# A nanobody against a bacterial DUF302 domain-containing protein

The surface this nanobody covers on its target, a bacterial DUF302 domain-containing protein, is a helix and the strands beside it. The helix presents small and hydrophobic side chains among charged ones, while a strand edge offers backbone hydrogen bonds.

Target sequence: MPEELGFEVRLNQPYAQALENVTAALKAEGFGVVTSIDMRATFNEKLGEDFRPYTILGACNPSLAHRMLIQDPVVGLLLPCNVTVEEDAQESSVVRFANPEAILTLGGLQKDSIISEVAREARTRLEQVADALLTS

Starting nanobody: DVQLQASGGGSVQAGGSLRLSCVASQNVFKRFLAGWYRQVPGSQRERVALIANDEVYPAGSVEGRFTISRDNAKNSIYLQMNNLKPEDSAVYYCRALAEGDYWGQGTQVTVSS

Predicted structure:
């Protein structure tokens, strides 16, 4: 995975367990899952195509989101933080986190010092989620 | 405040059936993850069955015997337990996990041989 886009962890656990553990670890760092998109179900329903288990989660820390949106409403185009969970084998799952600092560069939002500070805090907390998953 | 109330436990002979219910004070089971867990004193809480999105994931230990379901109109999830065994005796807990992480108070299931 490109370092600039985000970061990933590989878990030796089934997909359902990974979904549960990721969601709990996000909550422990102040991120609630506010949206979830089941891509396997979506592709089957809309296209009639098979796909591996794959969920896109929209994770939100309300305090961080509030500080960003007060500063610049354009930030809403880049929220919530996406976290993906994919089954790559029966007992193996991959979790990917969008890097909040990297995403801000798309619109030059990183130039705002308050937005950059909040994005750095979000990245740090998401890295702690990834670390918690690897040591559980 | 979100409250989850688990009920339906009790005593039953081996081979019997029970249906557990969990009602939420708010519509929290619709969001993402809902599940049933069980705990025997001195052990870690064990996942029994999970709904993720709209898919069900039963634990291998209860394969074919337990069925989780959800009724969003009643803000409830259920666990239908068939062919009960003494090793199924435990306190059963419901959980809703998405934006928040909420647990029920537990309901005791006791299976006698």
């Amino acid at each position: 995975m490109p370092e600039e886009l985000g970061f990933e962890v590989r878990l030796n656990q089934p997909y359902a367990q990974a979904l549960e553990n990721v969601t709990a670890a996000l909550k422990a760092e102040g991120f609630g899952v506010v949206t979830s998109i089941d891509m396997r179900a979506t592709f089957n329903e809309k296209l009639g195509e098979d796909f591996r288990p794959y969920t896109i989660l929209g994770a939100c820390n309300p305090s961080l989101a509030h500080r960003m949106l007060i500063q610049d409403p354009v930030v809403g185009l880049l929220l919530p933080c996406n976290v993906t969970v994919e089954e790559d084998a029966q007992e193996s799952s991959v979790v990917r986190f969008a890097n909040p600092e990297a995403i801000l560069t798309l619109g030059g939002l990183q130039k705002d010092s308050i937005i950059s500070e909040v994005a750095r805090e979000a990245r740090t907390r998401l890295e702690q989620v990834a670390d918690a998953l690897l040591t559980s | 405040d979100v409250q989850l109330q688990a009920s339906g436990g009790g005593s039953v002979q081996a081979g019997g059936s029970l249906r557990l219910s969990c009602v939420a004070s708010q519509n929290v089971f619709k969001r993402f993850l809902a599940g049933w867990y069980r705990q025997v004193p001195g052990s870690q809480r064990e996942r029994v069955a999970l709904i993720a999105n709209d898919e069900v994931y039963p634990a291998g230990s209860v394969e074919g015997r337990f069925t989780i379901s959800r009724d969003n109109a009643k803000n409830s999830i259920y666990l239908q337990m068939n062919n009960l065994k003494p090793e199924d005796s435990a306190v059963y807990y419901c959980r809703a996990l998405a934006e928040g992480d909420y647990w029920g108070q537990g309901t005791q299931v006791t299976v006698s041989s």

Nothing here is measured: the structures are predictions, and each effect on binding is a computed judgment of the modelled interface. Numbering runs sequentially along each chain, without an antibody scheme. Mutations are always in the nanobody, and each candidate is built from and compared with the incumbent, the best design so far.

## L33I/R95I/L97I

Nanobody Leu33 rests on target Glu20 and Thr23, Arg95 forms a salt bridge with Glu20, and Leu97 lies against Thr23 and Ala24. With isoleucine at all three, predicted binding is sharply reduced. No reliable complex emerges, plausibly because the buried acid loses a countercharge.

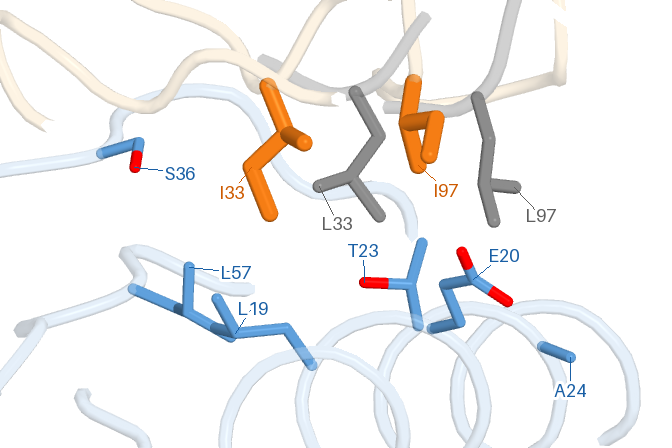
L33I and L97I near target Glu20, Thr23 and Ala24, with old side chains gray, new ones orange and target residues blue. These views use one predicted model apiece and draw its polar contacts as dashes; a bond that most other predictions lack is treated as absent in the text.

## R31F/N53Y/A98G

Arg31 grazes target Val34 and Ser36, Asn53 hydrogen-bonds to Ser36 and touches Asp38, and Ala98 pairs backbones with target Val33. This candidate ranks far lower. Tyr53 and Gly98 preserve those hydrogen bonds, but Phe31 finds no steady partner and Leu33 leaves target Glu20. These modest changes hardly explain so large a drop.

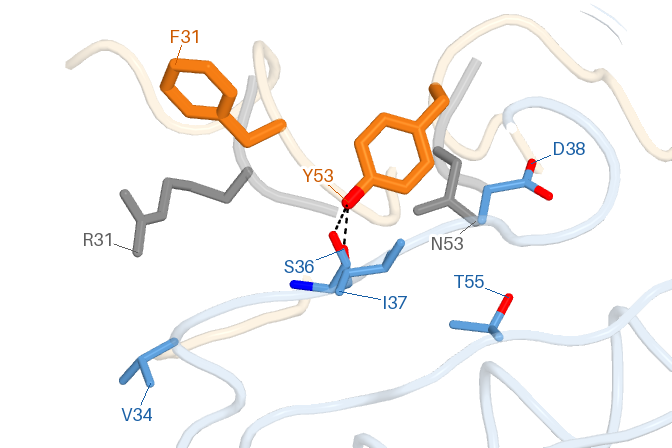
N53Y and R31F near target Val34, Ser36 and Asp38.

## R31F/L33V/A98G

The changes at Arg31 and Ala98 recur, alongside shortening of Leu33, which touches target Glu20 and Thr23. The calculation disfavors the combination. Nanobody Val33 reaches only Glu20, which Leu50 and Leu97 now also touch, and Phe31 again lacks a partner. Lost packing on Thr23 may contribute.

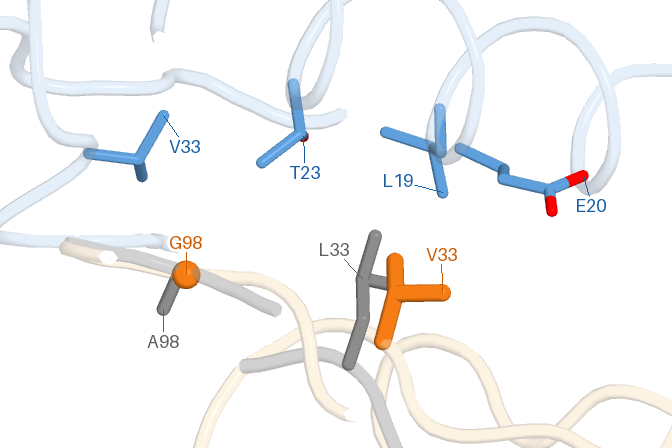
A98G and L33V near target Glu20, Thr23 and Val33.

## L50Q/R95N/E99R

Leu50 contacts target Ala16 and Arg95 pairs with Glu20. Glu99 makes backbone-mediated hydrogen bonds to target Lys27 and Val33 and leans on Val34. The mutations are predicted to impair binding severely, leaving the placement uncertain. Removing the salt bridge and putting a positive charge near Lys27 could both hurt.

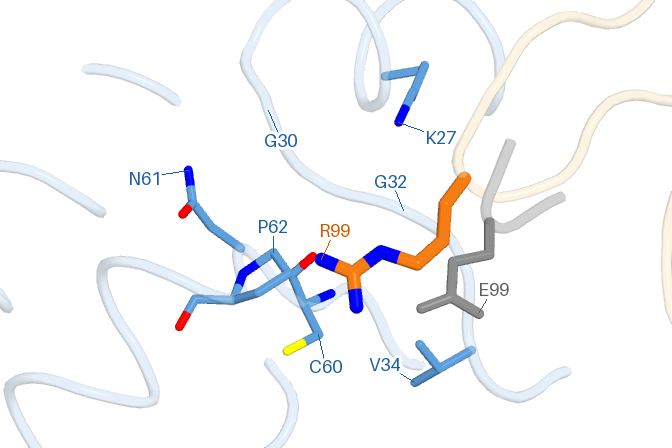
E99R overlaid on the incumbent's pose, near target Lys27 and Val34.

## Y57R/A98G/G100L

Nanobody Tyr57 covers target Tyr15 and Ala16, Ala98 bonds to the strand edge, and Gly100 brushes Lys27. The result ranks much lower, with no dependable docking. Arginine may be a poor substitute for a ring on that largely nonpolar patch.

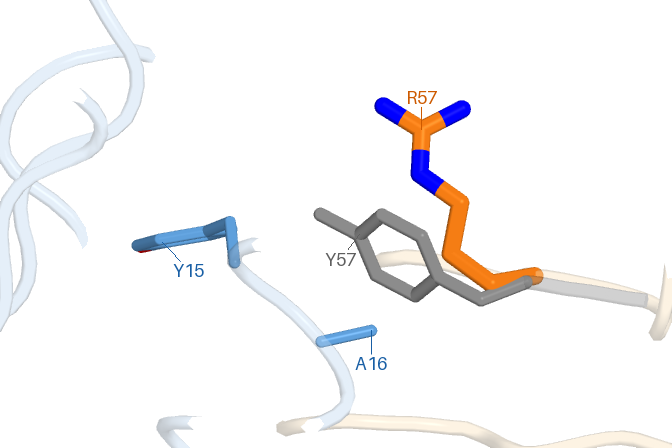
Y57R overlaid on the incumbent's pose, near target Tyr15 and Ala16.

## L50N/L97N/G100Y

Leu50 sits on target Ala16, Leu97 on Thr23 and Ala24, and Gly100 just reaches Lys27. These substitutions are predicted to be very harmful. The model cannot place the nanobody confidently, perhaps because short polar amides replace two hydrophobic contacts with the helix.

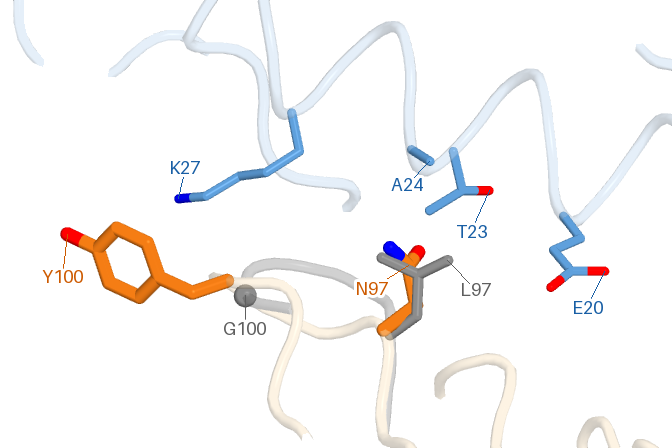
L97N and G100Y overlaid on the incumbent's pose, near target Thr23, Ala24 and Lys27.

## N53K/E55K/L97D/G100I

Asn53 contacts target Ser36 and Asp38, Glu55 skims Asp38, Leu97 covers Thr23 and Ala24, and Gly100 borders Lys27. Predicted binding falls steeply, and no convincing complex forms. Lysines might complement Asp38, but Asp97 would put a negative charge on a hydrophobic site close to Glu20.

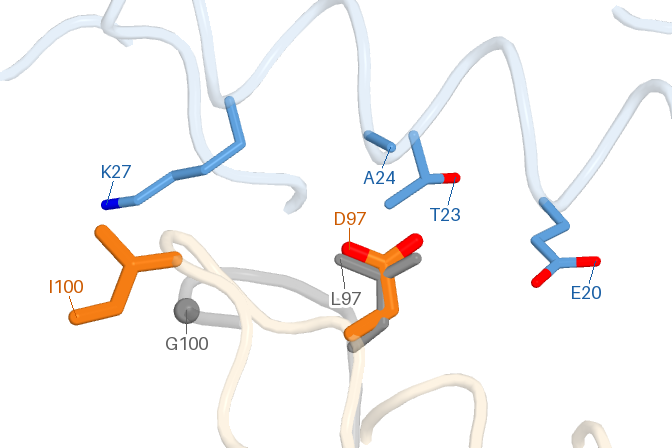
L97D and G100I overlaid on the incumbent's pose, near target Glu20, Ala24 and Lys27.

## L33I/A98G/E99V/G100D

Leu33 touches target Glu20 and Thr23, Ala98 and Glu99 pair with the strand, and Glu99 and Gly100 adjoin Lys27. The candidate ranks lower. Asp100 gains a salt bridge to target Lys27 and the strand pairing survives, but Val99 loses its hydrogen bond to that lysine and Ile33 leaves Thr23. The new charge pair apparently cannot offset the other changes.

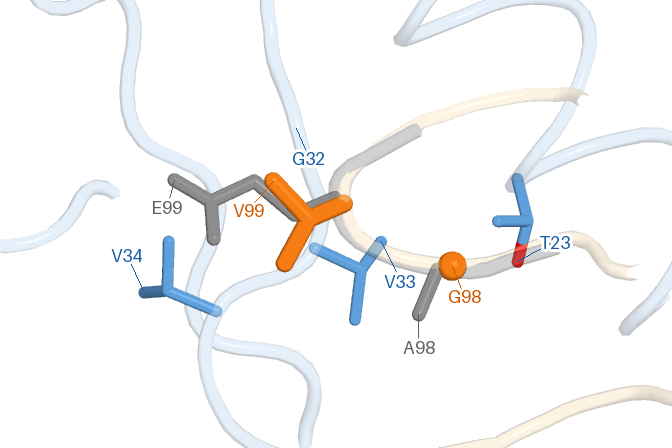
E99V and A98G near target Gly32, Val33 and Val34.

## L33V/A52I/N53Y/A98G

Ala52 scarcely reaches target Leu19. Leu33 meets Glu20 and Thr23, Asn53 meets Ser36 and Asp38, and Ala98 bonds to the strand. Together, the mutations are predicted to improve binding, and this becomes the incumbent.

Ile52 packs against target Ala16 and Leu19, Tyr53 hydrogen-bonds to both Ser36 and Thr55, and Arg47, Leu50 and Leu97 gain helix contacts. Filling hydrophobic space with isoleucine is an attractive explanation, since the other three mutations appeared in disfavored candidates, but A52I is never tested alone.

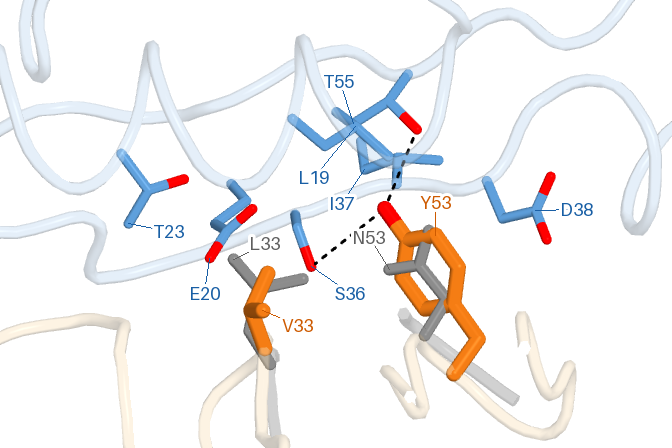
N53Y and L33V near target Glu20, Ser36 and Thr55.

## R95D/L97Y/G100Y

Arg95 still pairs with target Glu20, Leu97 now spans Glu20, Thr23 and Ala24, and Gly100 grazes Lys27. This set is strongly disfavored by the calculation and has no trustworthy pose. Asp95 would turn attraction to Glu20 into repulsion, and Tyr97 may crowd the helix.

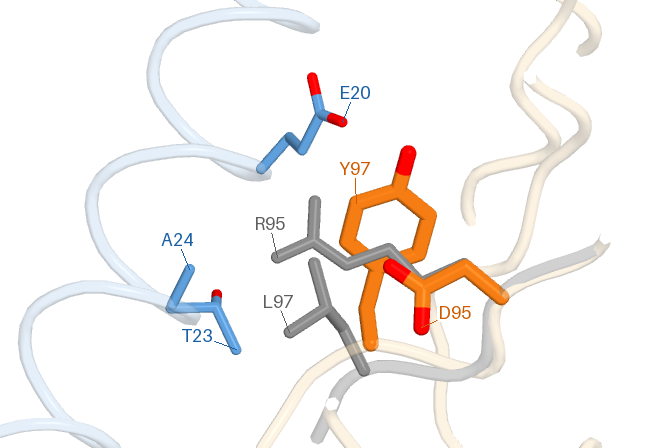
L97Y and R95D overlaid on the incumbent's pose, near target Glu20, Thr23 and Ala24.

## K30S/R31F/G100N

Neither Lys30 nor Arg31 holds a steady contact in the incumbent, and Gly100 lies at the fringe of target Lys27. Predicted binding is improved, so all three mutations are carried forward.

Phe31 settles on target Val33 and Val34, and Asn100 hydrogen-bonds to Lys27. Ser30 stays free, while nanobody Val33 loses touch with Glu20. An aromatic ring suits the two valines, though R31F found no partner earlier, suggesting that its value depends on the surrounding loops.

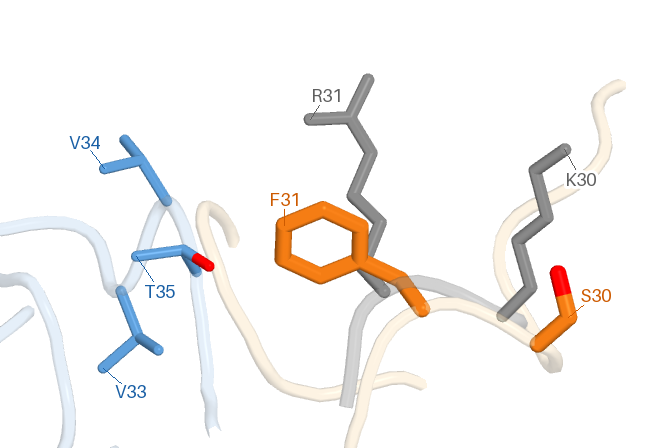
R31F and K30S near target Val33, Val34 and Thr35.

## F32P/L50K/Y57D

Phe32 nestles among target Leu19, Thr23, Val33, Ser36 and Leu57. Leu50 touches Glu20, and nanobody Tyr57 touches Ala16. The candidate ranks far below the incumbent, without a credible binding mode. Proline may distort CDR1, or the new charges may be costly to bury against the helix.

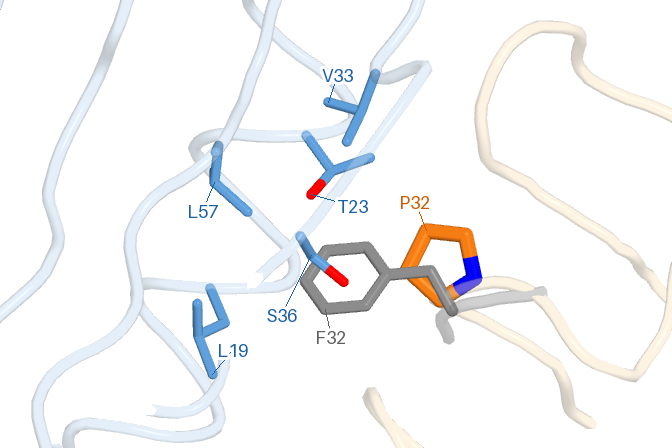
F32P near target Leu19, Thr23, Val33, Ser36 and Leu57.

## Y57N/L97S/N100I

Nanobody Tyr57 rests on target Ala16, Leu97 lies along the helix, and Asn100 bonds to Lys27. Replacing them is predicted to impair binding greatly. The pose becomes uncertain, probably because two smaller residues give up packing and isoleucine has no side-chain hydrogen bond to offer.

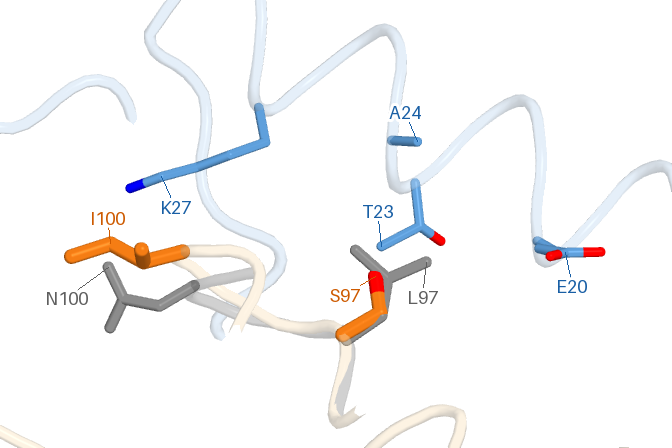
L97S and N100I overlaid on the incumbent's pose, near target Thr23, Ala24 and Lys27.

## F32G/V56P/P58Y

Phe32 occupies the patch around target Leu19, Val33 and Leu57, whereas Val56 and Pro58 make no lasting contact. The calculation favors this candidate, which takes over as incumbent.

None of the new residues steadily touches the target, but their neighbors rearrange. Phe31 extends onto target Thr35 and Ser36, and nanobody Val33 regains Glu20 as Leu50 releases it. Tyr53 gives up its Ser36 hydrogen bond and Asp38 contact and moves onto the patch Phe32 vacated. Glycine may make room for that exchange, though the two CDR2 mutations could also contribute.

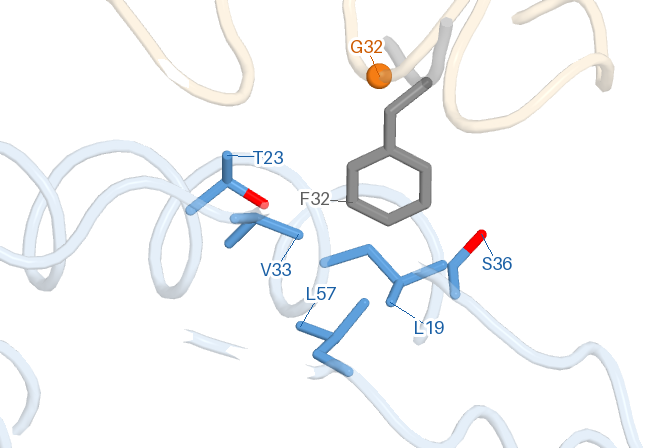
F32G near target Leu19, Thr23, Val33, Ser36 and Leu57.

## V33G/L97P/G98N

Nanobody Val33 touches target Glu20, Leu97 covers Thr23 and Ala24, and Gly98 pairs with the backbone of target Val33. Predicted binding is much reduced, and no reliable arrangement is found. Helix packing is probably lost, and proline may bend CDR3 away from the strand.

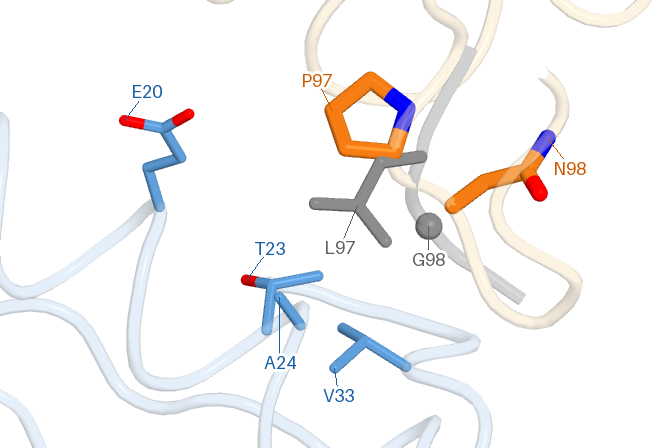
L97P and G98N overlaid on the incumbent's pose, near target Thr23, Ala24 and Val33.

## I52L/L97R/E99D

Ile52 lies on target Ala16 and Leu19, Leu97 on Thr23 and Ala24, and Glu99 against Lys27 and the strand. The changes are predicted to be severely harmful, with no well-defined complex. Two are conservative, so suspicion falls on the long, charged Arg97.

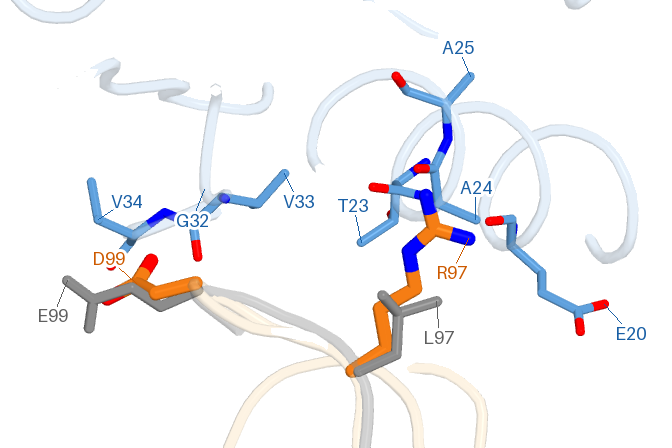
L97R and E99D overlaid on the incumbent's pose, near target Thr23, Ala24 and Val34.

## What this target wants from a binder

The best design is the F32G/V56P/P58Y candidate, which also inherits L33V/A52I/N53Y/A98G and K30S/R31F/G100N. It ranks far above the start, with a confidently predicted interface.

Final nanobody: DVQLQASGGGSVQAGGSLRLSCVASQNVFSFGVAGWYRQVPGSQRERVALIIYDEPYYAGSVEGRFTISRDNAKNSIYLQMNNLKPEDSAVYYCRALGENDYWGQGTQVTVSS

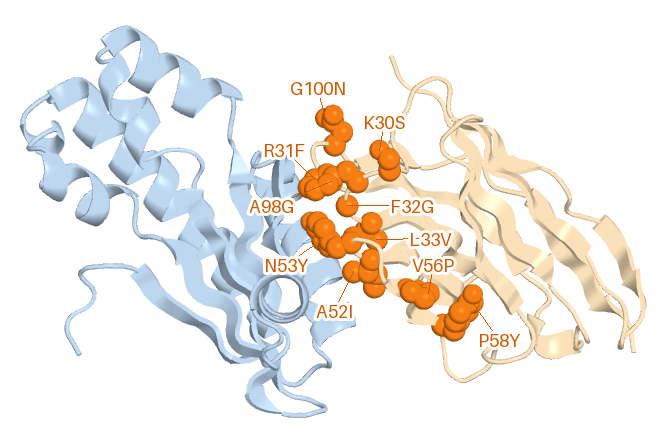
The final complex, with the target pale blue, the nanobody pale orange and side chains that differ from the start as orange spheres.

The predictions favor surrounding target Glu20 with polar partners: salt bridges from nanobody Arg47 and Arg95, and a hydrogen bond from Tyr37. Along the helix they favor aliphatic side chains, with Ile52 on target Ala16 and Leu19, and Leu97 on Thr23 and Ala24. Nanobody Tyr57 adds a hydrogen bond to target Gln17.

Aromatics suit the adjoining surface. Phe31 covers target Val33 through Ser36, while Tyr53 lies on Leu19, Val33, Ser36 and Leu57 and hydrogen-bonds to Thr23, with position 32 left small. In CDR3, Gly98 and Glu99 pair backbones with target Val33, and Asn100 engages Lys27. Nanobody Glu55 remains near the like-charged target Asp38, a possible weakness.

The predictions argue against replacing nanobody Arg95 or Leu97, and against swapping Leu50 or Tyr57 for more polar or charged residues. Every such candidate loses its confident pose, although each carries several mutations, so no single substitution can be blamed.